Side-chain replacements in a minibinder against RecX

The starting design is a helical, 77-residue minibinder modelled on the regulatory protein RecX of Litorivicinus lipolyticus. All structures and binding outcomes here are computational estimates, and none has been measured.

Target sequence: MKAPPRDRMMGWLARREYGFDELVERGMRDLELTRPQSEAVVQRLTDDGLQCDQRFVESLIRSRVRKGQGPLKIRADLQSKGISDPVIRDALDAADVDWFELARHRLERKFGHQPVDDEPKEQARRLRFLAALGYPQSMAYALIKD

Starting binder: MSKKEKEEKEEKDDNAFLLRLALFMATVSEEELKKEGVAELVKLIRKFMKEYEKANPKERRKLVEKFKDKLEEEDEE

Structure prediction before any mutation:
């Protein structure tokens, strides 16, 4: 007997939080629901507290911070999941992450503690590395001169 | 956010996580158990719940955090 769409989605939610739009789209893709059908199922999960955009955003930020990702990349990921800019901004502020220290730790892990004064090629490598992780250029420059 | 408000929010988030696990365990069908990785997920959740029931409140927060990390790692393919 086929499991109802709600029960299928509960299996996904057991593994991690989902954004509303993300879960709707998966319901359409994996359960072949129409958009209205998928939205109705997800809305009921939201009403029951099983799906929550706020928890999803907080969970994603926590996971990406643990991996050493910077705020620009985290913002882009959340935007791609349909989360509005004000919600993203509030969540990043509330997470109270010391982005400067996180970036510094990633530099030390990748390159060690070597000073790079007067080493333009090494400075460029460090700037590119932090940019790829999603750290602002101003922060990366400050860390190179620190 | 105050320390008390942060602790209350963490408790609410943990309770939501536990509810999702409990409902999944109560509703998982034999058909779903045949799918790749579902039976292993069920085993992991059972082990976690046993450890959670034995733990004191402080240890429970750590167990939840570690288990969330474990599920996230295994969900990445």
């Amino acid at each position: 007997m086929k499991a109802p769409p709600r029960d299928r989605m509960m299996g996904w939610l057991a593994r991690r939080e989902y954004g509303f739009d993300e879960l709707v789209e998966r319901g359409m893709r994996d359960l072949e629901l129409t958009r209205p059908q998928s939205e109705a199922v997800v809305q009921r999960l939201t009403d029951d507290g099983l799906q929550c955009d706020q928890r999803f955003v907080e969970s994603l930020i926590r996971s990406r911070v643990r991996k050493g990702q910077g705020p620009l990349k985290i913002r882009a990921d959340l935007q791609s999941k349909g989360i509005s800019d004000p919600v993203i901004r509030d969540a990043l502020d509330a997470a109270d992450v010391d982005w400067f220290e996180l970036a510094r730790h990633r530099l030390e892990r990748k390159f060690g503690h070597q000073p790079v004064d007067d080493e333009p090629k090494e400075q460029a490598r460090r700037l590119r590395f932090l940019a790829a992780l999603g750290y602002p250029q101003s922060m990366a420059y400050a860390l190179i001169k620190d | 956010m105050s320390k008390k408000e942060k602790e209350e929010k963490e408790e609410k988030d943990d309770n939501a996580f536990l509810l999702r696990l409990a409902l999944f365990m109560a509703t998982v069908s034999e058909e779903e158990l045949k799918k790749e990785g579902v039976a292993e997920l069920v085993k992991l959740i059972r082990k976690f719940m046993k450890e959670y029931e034995k733990a004191n409140p402080k240890e429970r927060r750590k167990l939840v955090e570690k288990f969330k990390d474990k599920l996230e790692e295994e969900d990445e393919e």

Binder helix 1 lies along the target, with Arg20 against target Leu13 and Glu17, Phe24 over Gly11 and Ala14, and Leu19 and Leu23 on Leu50. Binder Glu32 pairs with target Arg8, Leu41 and Leu71 rest on Arg15, and the acidic C-terminal region faces Arg16, Arg66 and Lys67. Each step modifies the reference, the best design so far.

1. Carrying F24H/E32Q/L71P, the binder is predicted to attach far less firmly. No reliable pose emerges. The replacements put a polar ring over target Gly11 and Ala14, remove the charge paired with Arg8, and introduce proline into helix 4 beside Arg15. Any of these could be responsible.

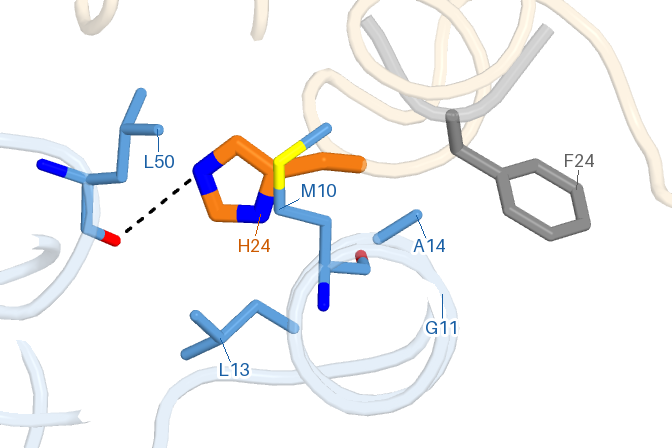
F24H near target Gly11 and Ala14, with the old side chain gray, the new one orange and target residues blue. Each close-up shows one of several predicted models, with close polar atoms joined by dashes; the text goes by what most predictions agree on, which may be fewer bonds.

2. Compared with the reference, S29T/L71K/E72D shows a large loss of predicted affinity. Its placement is uncertain. Lysine may be repelled by target Arg15, where leucine packed, and the shorter Asp72 may not reach Arg66. Binder Ser29, in a loop, only grazed target Ala3.

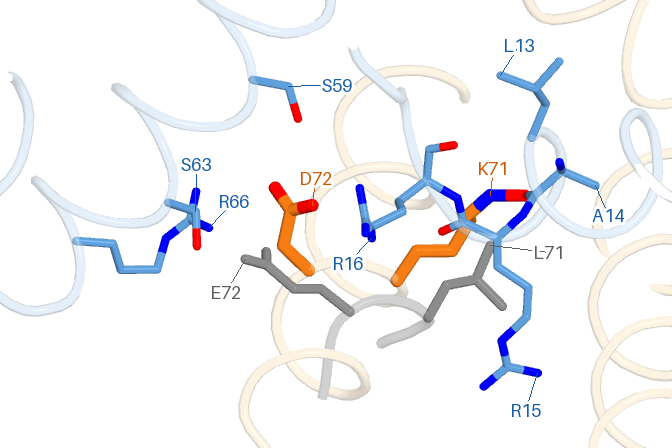
E72D and L71K near target Arg15, Arg16 and Arg66.

3. E77Y is assessed next, and the predicted verdict is a gain. The binder's terminal glutamate had no steady partner. Tyrosine only brushes target Arg16, but binder Asp75 now packs against Arg15 and Arg16, suggesting a better-seated tail. This variant becomes the reference.

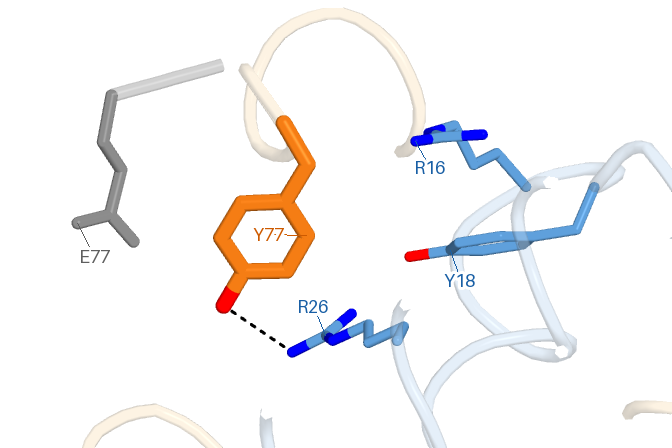
E77Y near target Arg16, Tyr18 and Arg26, with the old binder laid onto the new pose.

4. Variant K9I/F24Y gives a large predicted loss in affinity. It cannot be placed dependably. In helix 1, isoleucine cannot keep Lys9's salt bridge to target Glu58, and tyrosine adds a hydroxyl to a ring lying on Met10, Gly11 and Ala14. That nonpolar patch may disfavor polar groups, although neither replacement is isolated.

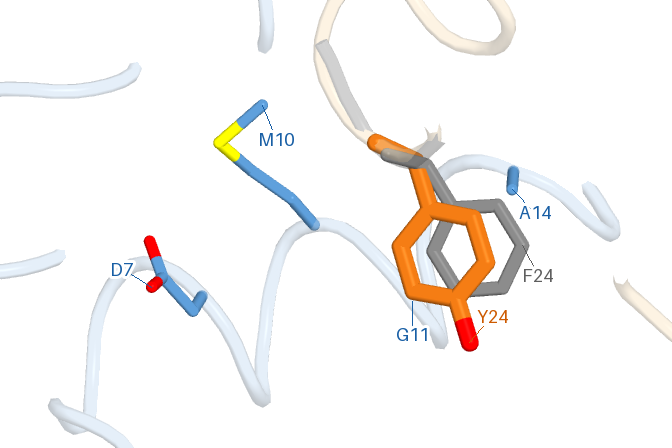
F24Y near target Met10, Gly11 and Ala14.

5. With A16H/R20K/T27K in helix 1, the binder is expected to hold less firmly. His16 adds hydrogen bonds to target Arg55 and the Gly49 backbone, and Lys27 pairs with Asp7. Lys20 keeps arginine's polar links to Leu13 and Glu17 but loses its packing on Leu13 and Leu50. Binder Leu19 and Leu23 also leave Leu50 and Met10, respectively, so lost packing may outweigh the new polar bonds.

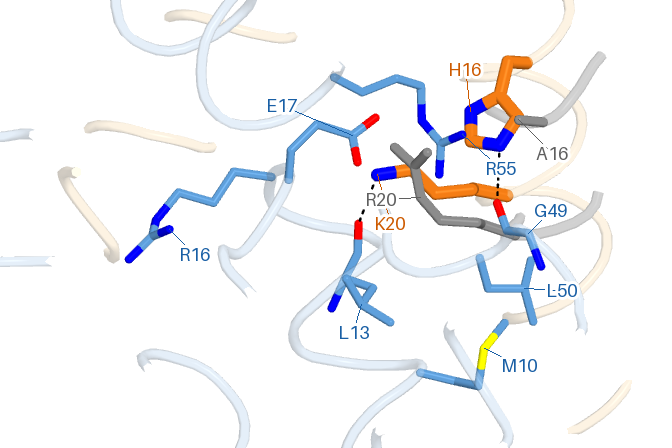
R20K and A16H near target Leu13, Glu17, Gly49, Leu50 and Arg55.

6. Relative to the reference, R20A/G37Y/D75N shows a steep fall in computed affinity. No trustworthy pose results. Alanine can supply neither Arg20's reach nor its charge, and Asn75 cannot form a salt bridge with target Arg16. Tyrosine also adds bulk at a loop glycine near Arg15. Their separate effects are unknown.

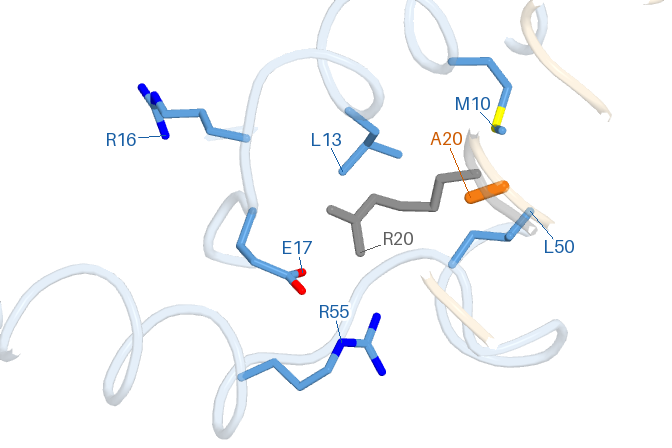
R20A near target Leu13, Glu17 and Leu50, with the variant laid onto the earlier design's pose.

7. For A16F/L41F/E72R, the predicted verdict is a large loss. Phe16 still rests on target Arg55, and Phe41, in helix 3, touches Ala14 as well as Arg15. In this reference, binder Glu72 bonds to target Ser59 and Arg62; arginine gives up both and sits near the like-charged Arg66. Repulsion is plausible, though the added rings and binder Arg20's departure from Leu50 may contribute.

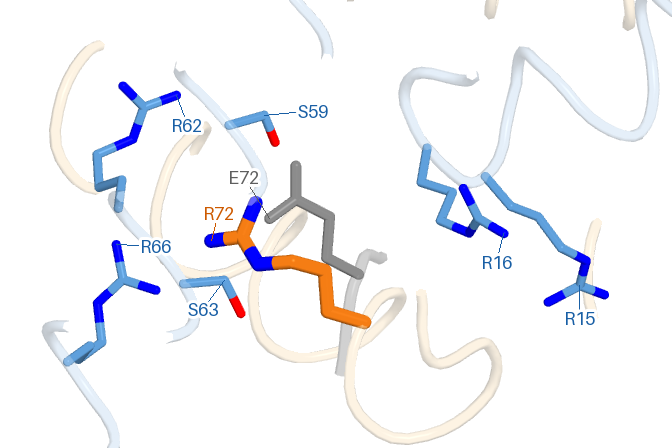
E72R near target Ser59, Arg62 and Arg66.

8. Variant Y77Q gives a predicted loss in affinity. Glutamine finds no lasting contact where tyrosine brushed target Arg16, and binder Asp75 stops packing on that arginine. Removing the original negative charge therefore seems insufficient to explain tyrosine's advantage.

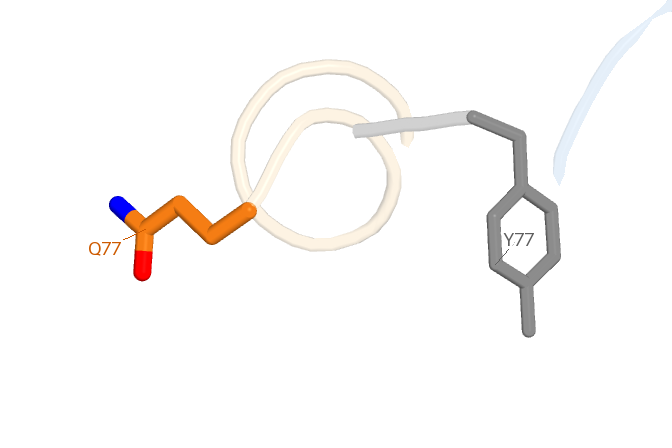
Y77Q, with the old binder laid onto the new pose and no target residue close enough to draw.

9. Carrying L41Y, the binder is predicted to attach much more weakly. Tyrosine packs on target Ala14 and Arg15 and hydrogen-bonds to both backbones, while binder Asp75 loses its packing on Arg15. These contacts do not readily explain so large a loss. A ring may be too bulky here, consistent with Phe41 in step 7.

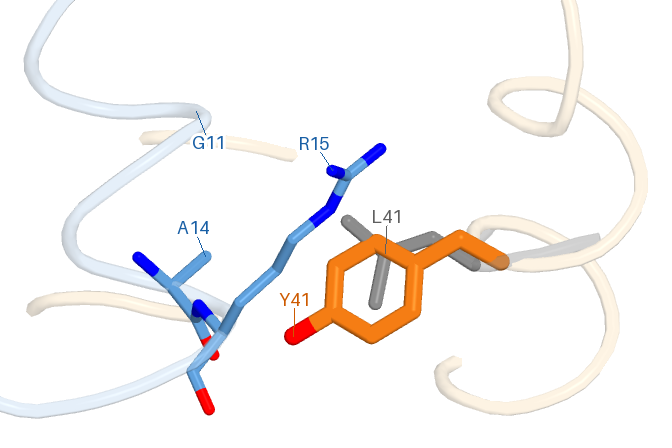
L41Y near target Gly11, Ala14 and Arg15.

10. Compared with the reference, E32M/K35E/E74L shows a gain in predicted affinity. Met32, in helix 2, keeps contact with target Ala3 and Arg8 and adds Asp7. Loop residue 35 switches from a like charge beside Arg8 to a salt bridge with it, a plausible benefit that is not tested alone. Position 74 has no steady partner before or after. All three replacements are carried forward.

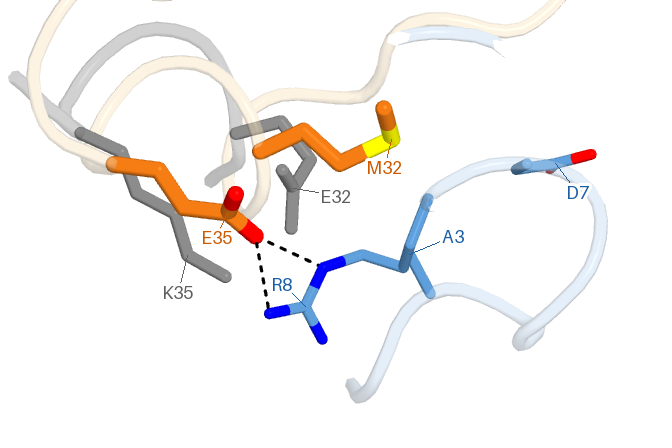
E32M and K35E near target Ala3, Asp7 and Arg8.

11. For L23A/L41Q, the predicted verdict is a gain. Ala23 still reaches target Leu50. Gln41 retains leucine's packing on Arg15 and adds hydrogen bonds to that residue and the Gly11 backbone, so a slender amide may fit where rings do not. Binder Glu72 trades its Arg66 salt bridge for a backbone hydrogen bond to Arg15 and packing on Arg16. The pair shares the credit and enters the reference.

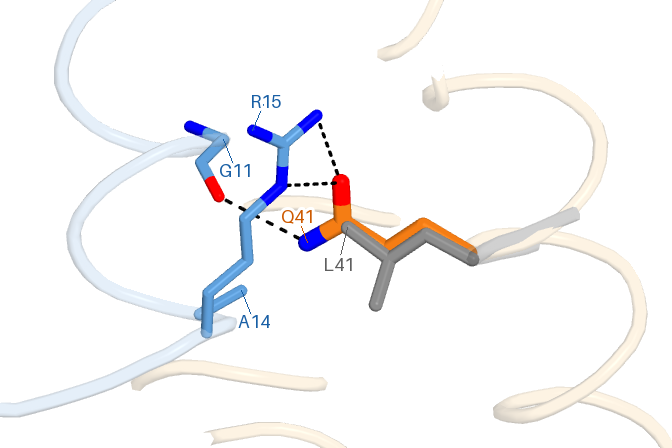
L41Q near target Gly11, Ala14 and Arg15.

12. Variant L19A/D75V gives a predicted loss in affinity. Ala19 only skims target Leu50. Val75 packs on Arg15 and Arg16 but forfeits aspartate's salt bridges to Arg16 and Arg26 and its hydrogen bond to Tyr18. Binder Glu72 and Tyr77 also lose hydrogen bonds. The carboxylate may organize the tail, though the shorter residue 19 could matter too.

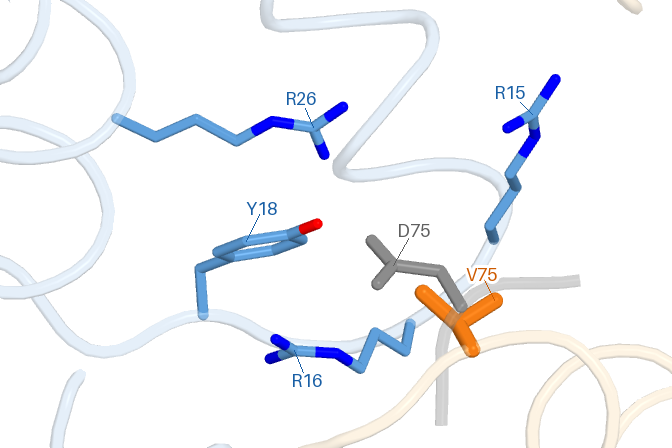
D75V near target Arg15, Arg16, Tyr18 and Arg26.

13. With L21I/R60Q, the binder is expected to hold about as firmly. Isoleucine covers target Ala14 as leucine did, and position 60, in helix 4, has no steady target contact either way. The reference is unchanged.

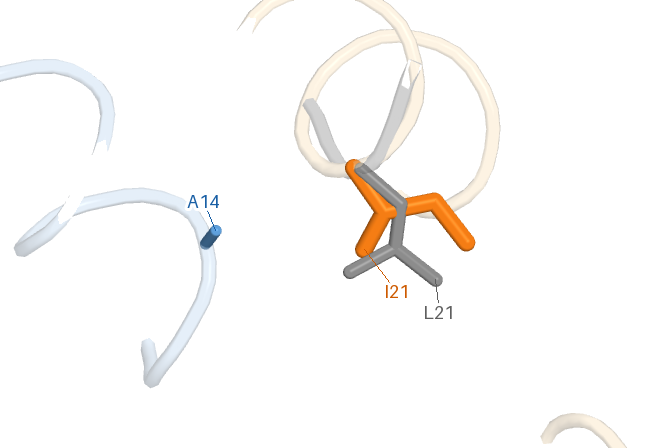
L21I beside target Ala14.

14. Relative to the reference, Y77H shows a loss of computed affinity. By now Tyr77 lies against target Arg16, Phe56, Ser59, Leu60 and Ser63, with hydrogen bonds to Arg64 and the Glu17 backbone. Histidine keeps none of these, and binder Glu72, Asp75 and Glu76 each lose a polar contact. Like glutamine, it may be too small or polar to anchor the tail.

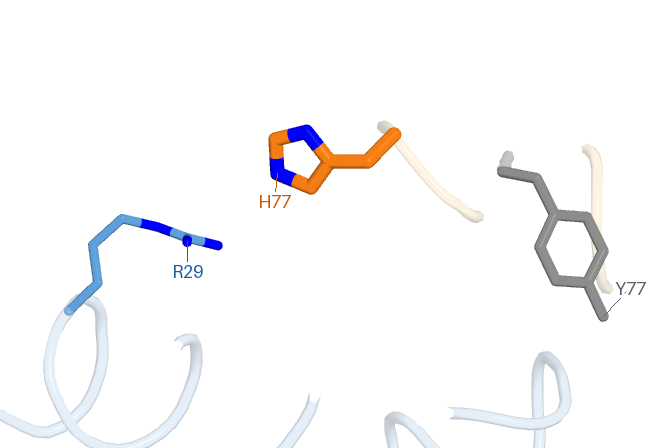
Y77H with target Arg29, the old binder laid onto the new pose.

15. For V38A, the predicted verdict is neutral. Valine in helix 3 only grazed target Arg15, and alanine makes no steady contact. Binder Met32 also leaves Ala3, apparently at little cost. The reference is retained.

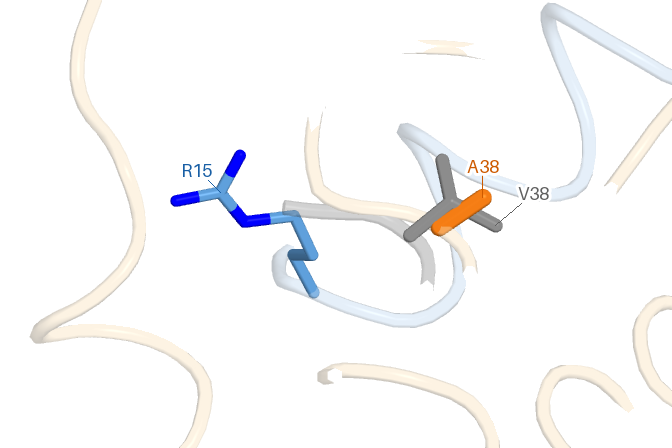
V38A near target Arg15.

16. Variant F24L/G37W/E76W gives a large predicted loss in affinity. The model settles on no reliable pose. Leucine removes the flat ring from target Met10, Gly11 and Ala14, Trp37 may crowd the loop near Arg15, and Trp76 cannot pair with Lys67 as glutamate did. The cause remains unresolved.

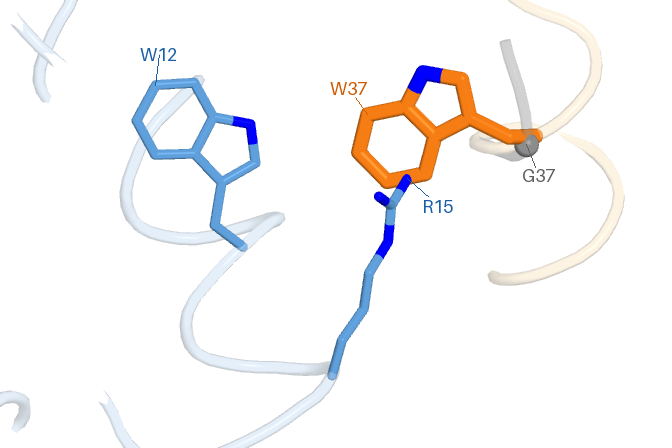
G37W near target Trp12 and Arg15, with the variant laid onto the earlier design's pose.

The best design overall comes from step 11 and carries L23A/E32M/K35E/L41Q/E74L/E77Y. Its interface is confidently modelled, with Leu74 now against target Arg15, and its predicted binding is far better than that of the starting design.

Final binder: MSKKEKEEKEEKDDNAFLLRLAAFMATVSEEMLKEEGVAEQVKLIRKFMKEYEKANPKERRKLVEKFKDKLEELDEY

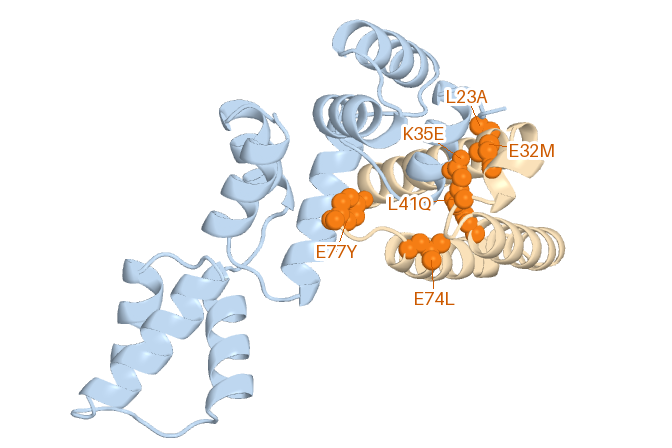
The final complex, with the target pale blue, the binder pale orange and side chains that differ from the start as orange spheres.

The predictions favor a binder that combines close packing along helix 1 with acidic partners for the target's basic residues. Binder Phe24 covers target Met10, Gly11 and Ala14, while Arg20 spans Leu13, Glu17 and Leu50. Glu35, beside Met32, meets target Arg8; Asp75 meets Arg16 and Arg26; and Glu76 meets Lys67. Position 41 appears to suit a slender hydrogen-bonding side chain, whereas positions 21, 23, 38 and 60 tolerate the changes tried.

The firmest evidence, from single replacements, favors tyrosine at binder position 77 and argues against it at 41. More tentatively, because they come from combined replacements, the predictions discourage replacing Phe24, Arg20 or Asp75, putting a ring at Gly37, or adding positive charge at 71 or 72.